# Side-chain swaps in a minibinder against a Micromonospora protein

The target was a replication-relaxation family protein from Micromonospora, possibly a single domain of it.

Target sequence: MPDPLLRVQAQLTDRDLVLLGWLADHGVLTSFQIAEALYPSVDYAQERLRALTHKLGVVDRFRPQRPDGGSYPYHYVLAQLGVE

Starting binder sequence: MKIKEIRKRVKKLAKMEGLSPLTKGFLMLILIIMKRYDIPEDPETEKEQIEAMEELAKNNPEFAKLYKKYFLQ

Modelled complex:
């Protein structure tokens, strides 16, 4: 089987790797924080973050519930490494 | 080198201060992949992991320096 590290890394840009580093430092960032800091637009960031979550599996996401039935933006974290 | 030792050294490097976000992101990627695929402890897999790290070092000078210092003693 080809080495999954090389296979996945080949599908990441430097920008994506910077995101992983920031998530390591900050713990969690919202989609809007990520878009503003690293990506050319909110729409581009949301599409890329979806791919990073579902296709590549390098981050996870969640969206807290609002009391009024609305929604907060997606929050992103590094993919779970398990309990140390 | 054993997969367990590689993981241990990468975890140690990931905790260093002063790393660029790019390099920290790369170290975290290594840990994520090793966990997600439950990389087995066997000589062929160990060789593949070392080769992958060497290939990636070609494209990241900061990582290459860390790799030389902490893996190639």
């Amino acid at each position: 089987m080809p080495d999954p590290l090389l296979r996945v890394q080949a599908q990441l840009t430097d920008r994506d790797l910077v995101l992983l580093g920031w998530l390591a430092d900050h713990g969690v960032l919202t989609s809007f924080q990520i878009a503003e800091a690293l990506y050319p637009s909110v729409d581009y960031a949301q599409e890329r973050l979806r791919a990073l979550t579902h296709k590549l599996g390098v981050v996870d996401r969640f969206r807290p519930q609002r009391p009024d039935g609305g929604s907060y933006p997606y929050h992103y974290v590094l993919a779970q490494l398990g309990v140390e | 080198m054993k997969i367990k030792e590689i993981r241990k050294r990468v975890k140690k490097l990931a905790k260093m201060e002063g790393l660029s976000p790019l390099t920290k992101g790369f170290l975290m990627l290594i840990l994520i992949i090793m966990k997600r695929y439950d990389i087995p402890e066997d000589p062929e897999t160990e060789k593949e992991q070392i080769e992958a790290m060497e290939e990636l070092a070609k494209n990241n000078p900061e990582f290459a320096k860390l790799y030389k210092k902490y893996f190639l003693q």

All structures and changes in binding described here were computed, and none was checked by experiment.

## The start of binder helix 2

Trial 1, L22R/K24L, underperformed the starting design by a wide margin in silico and yielded no reliable pose. Binder L22 had packed against target D14, L17 and V18, while binder K24 had lain against target G21 and A24 and formed a salt bridge with D25. Leucine cannot make that bridge, but this trial could not separate the two swaps.

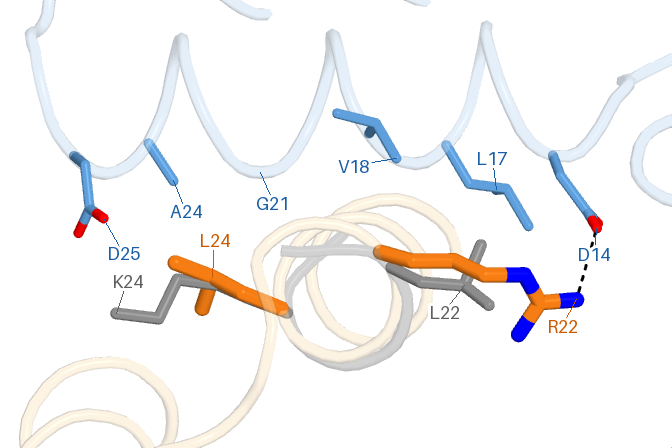
L22R/K24L near target D14, L17, V18, G21, A24 and D25, with old side chains gray, new ones orange and target residues blue. These views use one predicted model apiece and draw its polar contacts as dashes; only those that persist from model to model count as bonds in the text.

## Binder helix 3

In trial 2, T45S outperformed the starting design in silico and was carried forward. Neither threonine nor serine touched the target steadily at this helix 3 position. Elsewhere, binder A52 gained packing against target D3, and binder R36 lost a hydrogen bond to the backbone of target L56. These changes did not clearly explain the gain.

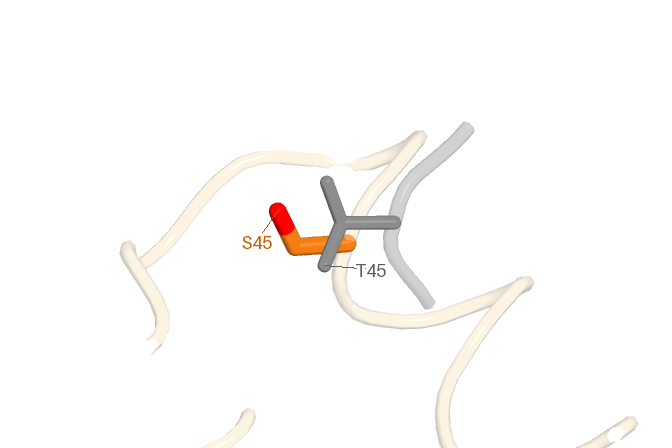
T45S, with no target residue close enough to draw.

Q49L, in trial 3, performed on a par with the best design so far and was not kept. Binder Q49 had hydrogen-bonded to target D3, whereas leucine only grazed D3 and L5. Binder L29 also picked up target L17. The hydrogen bond appeared dispensable.

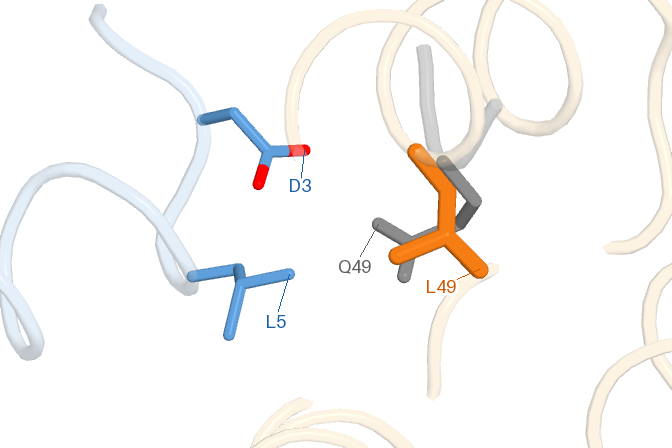
Q49L beside target D3 and L5.

## Along binder helix 2

Trial 4 introduced F26P, which severely underperformed the best design so far in silico. Binder F26 had packed on target Q9 and L17, and the variant could not be placed reliably. Proline removes the aromatic ring and a backbone hydrogen-bond donor, so it probably disturbed both the packing and the helix.

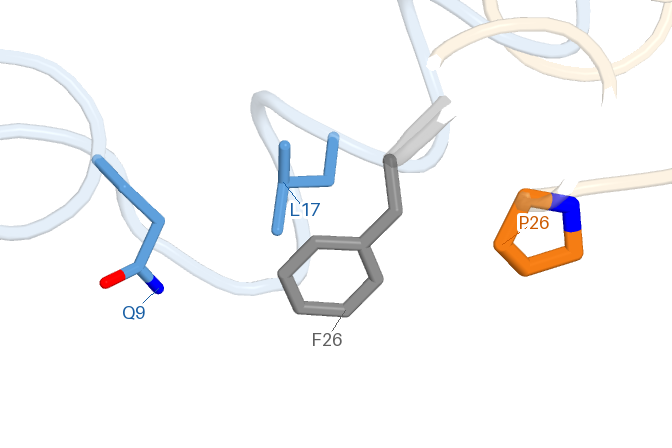
F26P laid onto the earlier design's pose, with target Q9 and L17.

I33M/I39K also underperformed heavily in trial 5, leaving the binding mode unresolved. Binder I33 had rested on a nonpolar patch of target P4, L5 and V8, while the loop residue I39 had no steady target contact. Flexible methionine may have fitted the patch less well, or lysine may have unsettled the loop.

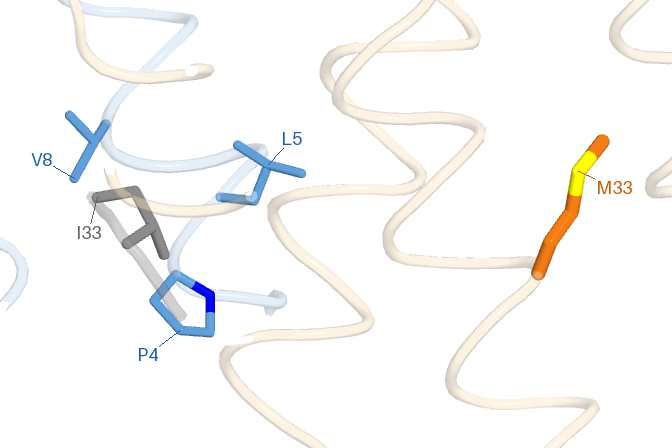
I33M laid onto the earlier design's pose, with target P4, L5 and V8.

In trial 6, M28Y matched the best design so far in silico and was set aside. Tyrosine retained the binder methionine's contacts with target A24 and L78 and also reached L81. The site evidently had room for a ring, but the added contact brought no predicted benefit.

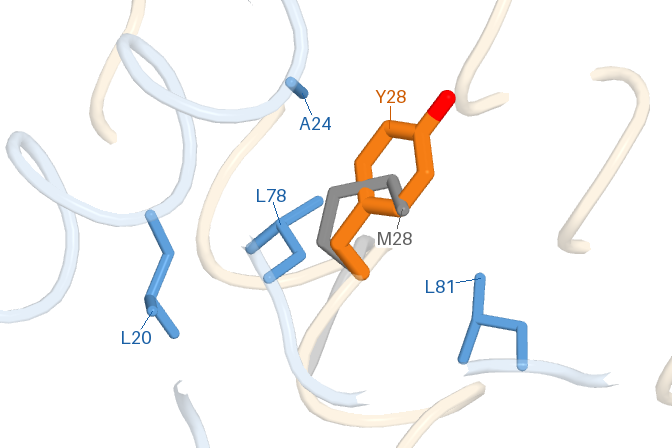
M28Y among target L20, A24, L78 and L81.

Trial 7, K24L/I32F, greatly underperformed, and no dependable pose emerged. The binder again gave up the lysine that paired with target D25. Binder I32 had packed against target V58, A79 and L81, where a phenyl ring may have been too bulky, although neither swap was isolated.

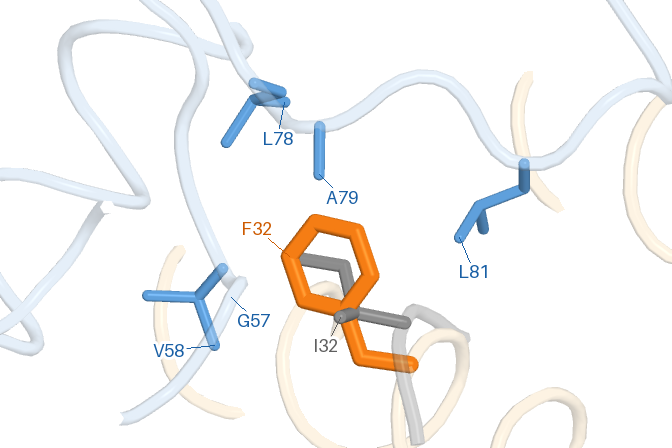
I32F near target G57, V58, L78, A79 and L81.

K24Y alone, in trial 8, underperformed the best design so far by a large margin in silico. The binder lysine's contacts with target G21, A24 and D25 gave way to an uncertain placement. Tyrosine is bulky and uncharged, so the result suggested a need for a slender, positive side chain beside D25.

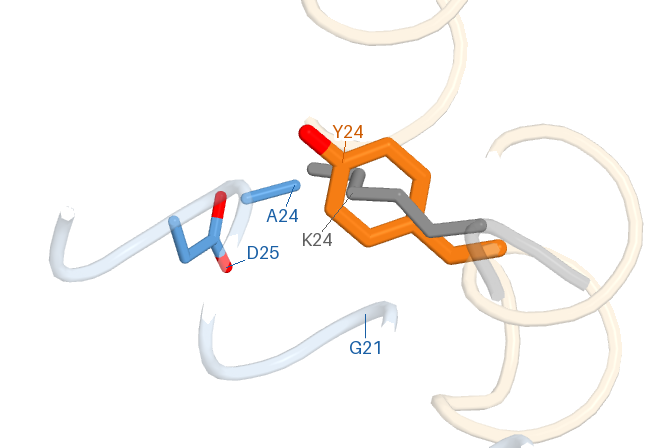
K24Y beside target G21, A24 and D25.

Trial 9 tested I30L, which made no appreciable difference and was not retained. Both isomers packed on target L5, suggesting that this contact was insensitive to where the binder side chain branched.

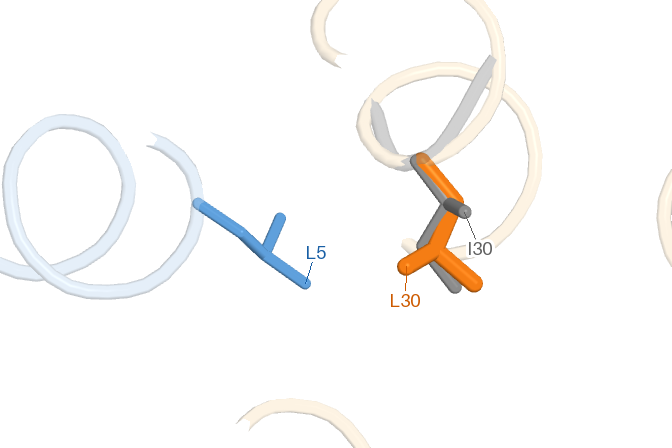
I30L against target L5.

With R36E in trial 10, the binder underperformed sharply in silico and had no trustworthy pose. Binder R36 had only brushed target K55, L56 and G57, so its contacts gave little warning. Glutamate reverses the charge and cannot donate a hydrogen bond to the target backbone, either of which may have mattered.

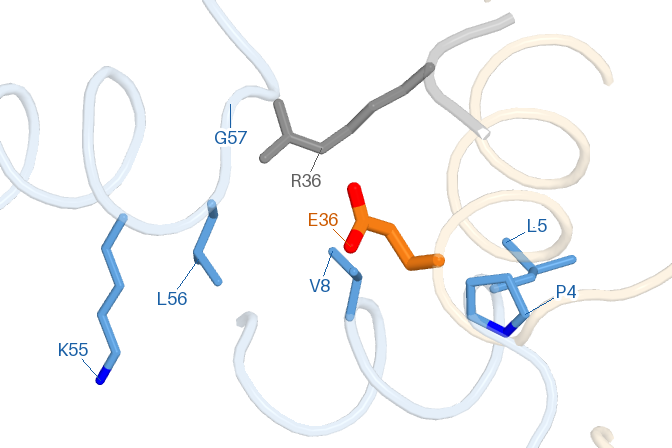
R36E laid onto the earlier design's pose, with target P4, L5, V8, K55, L56 and G57.

## Where binder helices 2 and 3 meet the target

M53Y underperformed the best design so far in trial 11. In helix 3, binder M53 had made marginal contact with target L5, and tyrosine made no steady contact at all. The pose shifted, with binder K24 losing its packing on target G21 and A24, and binder F26 losing target Q9. The larger ring may have altered how the binder's helices sat together.

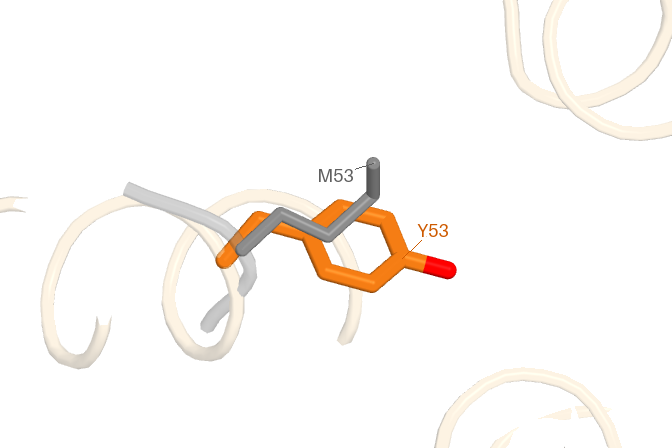
M53Y with the old binder laid onto the new pose and no target residue close enough to draw.

Trial 12, G25A/A52I, underperformed drastically in silico and could not be positioned with confidence. Binder G25 had lightly touched target L17, L20 and G21, and binder A52 had packed on target D3, L5 and L6. Both swaps enlarged small residues facing the target, so crowding at either site was plausible.

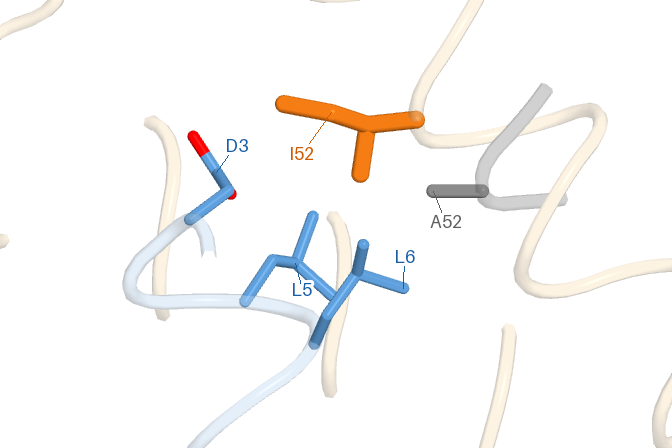
A52I near target D3, L5 and L6.

In trial 13, G25N/R36Y likewise underperformed by far, without a reliable pose. Asparagine added bulk where the binder glycine had skirted target L17, L20 and G21. Tyrosine removed the binder's positive charge near target K55, L56 and G57. The result echoed the earlier trials at both positions, but either swap could have been responsible.

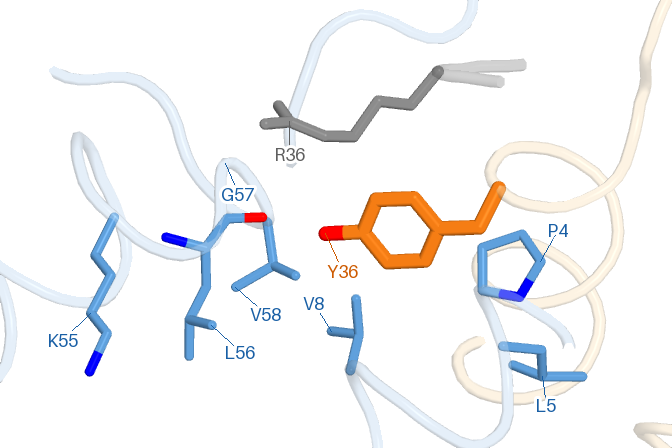
R36Y laid onto the earlier design's pose, with target P4, L5, V8, K55, L56, G57 and V58.

## Binder helix 1

R7L, in trial 14, was level with the best design so far in silico and was not adopted. Neither side chain at this binder position contacted the target steadily. Binder L29 gained target L17 and binder R36 regained its hydrogen bond to the backbone of target L56, with no net predicted effect.

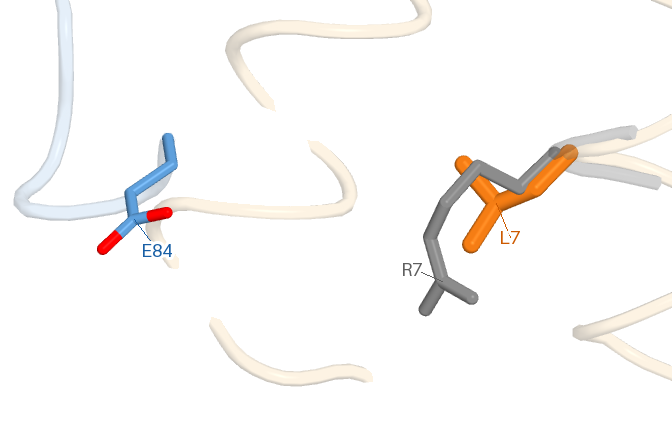
Binder swap R7L near target E84.

## The target's acidic residues

Trial 15 combined L22R/E48R, which outperformed the best design so far in silico, and both swaps were carried forward. Binder R22 lost the leucine's contact with target V18 but kept D14 and L17, and it formed a salt bridge with D14. In helix 3, binder E48 had placed a negative charge near target D3, whereas R48 touched D3 lightly without that repulsion. Better charge matching probably explained the gain, though neither swap could be credited alone. The result also pointed to K24L as the likelier liability in trial 1.

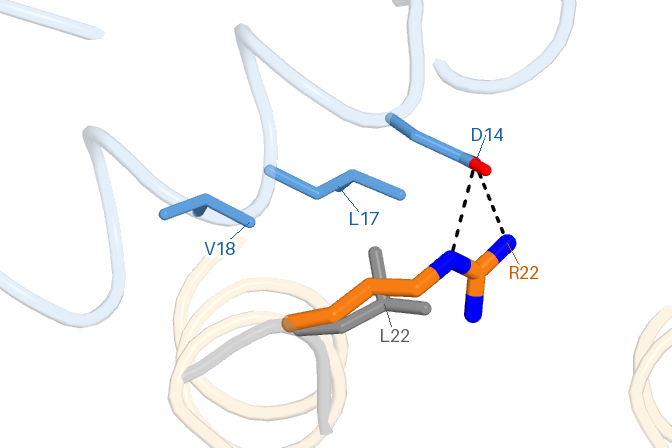
L22R beside target D14, L17 and V18.

In trial 16, K24Q/Y37F underperformed the new best design. Binder Q24 still packed on target G21 and A24 but lacked the salt bridge to D25. Binder F37 still packed on target P4 but lacked the hydroxyl that had hydrogen-bonded to target R7. Binder L29 gained target L20. Packing was thus preserved, which implicated the loss of one or both polar interactions.

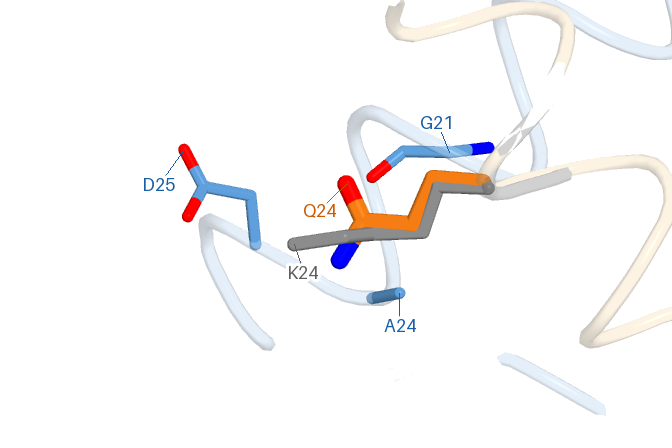
K24Q beside target G21, A24 and D25.

## Binder helix 4

Y67F underperformed the best design so far in silico in trial 17, although neither ring had steady target contact. Binder R36 gained packing on target L5 and a hydrogen bond to the G57 backbone, and binder Y37 gained one to target D3. Meanwhile, binder K24 lost target G21 and A24, and binder I30 lost target L5. The effect was presumably indirect, perhaps through a role of the hydroxyl within the binder.

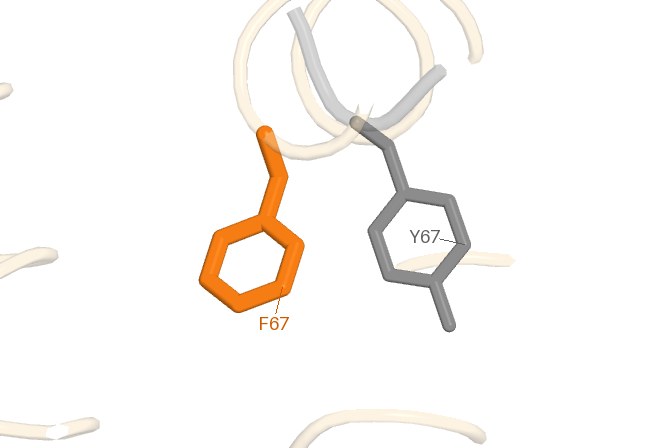
Y67F, with no target residue close enough to draw.

## What the predictions favored

The best design overall, from trial 15, carried L22R/T45S/E48R. It far outperformed the starting design in silico and had a confidently predicted interface.

Final binder sequence: MKIKEIRKRVKKLAKMEGLSPRTKGFLMLILIIMKRYDIPEDPESEKRQIEAMEELAKNNPEFAKLYKKYFLQ

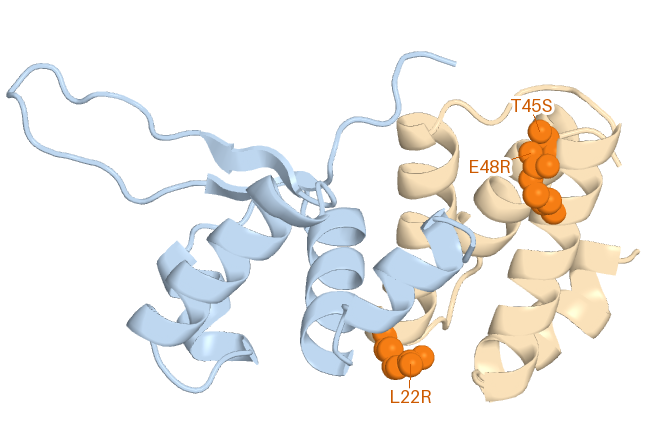
The whole final complex, with the target pale blue, the binder pale orange and side chains that differ from the start as orange spheres.

Binder helix 2 carried most of the modelled interface. Its nonpolar F26, L29, I30 and I33 covered target P4, L5, V8, Q9, L12 and L17, while its M28, L31 and I32 met target A24, V58, L78 and L81. Binder P21 rested on target V18 and W22. From helix 3, binder A52, E55 and L56 gathered around target L6. Tyrosine at binder position 28 and leucine at 30 were tolerated without benefit.

Around this core, the predictions favored positive side chains facing the target's aspartates: binder K24 at D25, and the pair R22 and R48 near D14 and D3. They also favored keeping binder R36 by the target L56 backbone and, less certainly, binder Y37 by target R7. Away from the interface, they preferred serine at binder position 45 and tyrosine at 67.

The predictions argued against removing the positive charge at binder position 24 or 36, placing proline at 26, or placing tyrosine at 53. Larger residues at binder positions 25, 32 and 52, along with I33M and I39K, were also suspect, though these were tested only in pairs.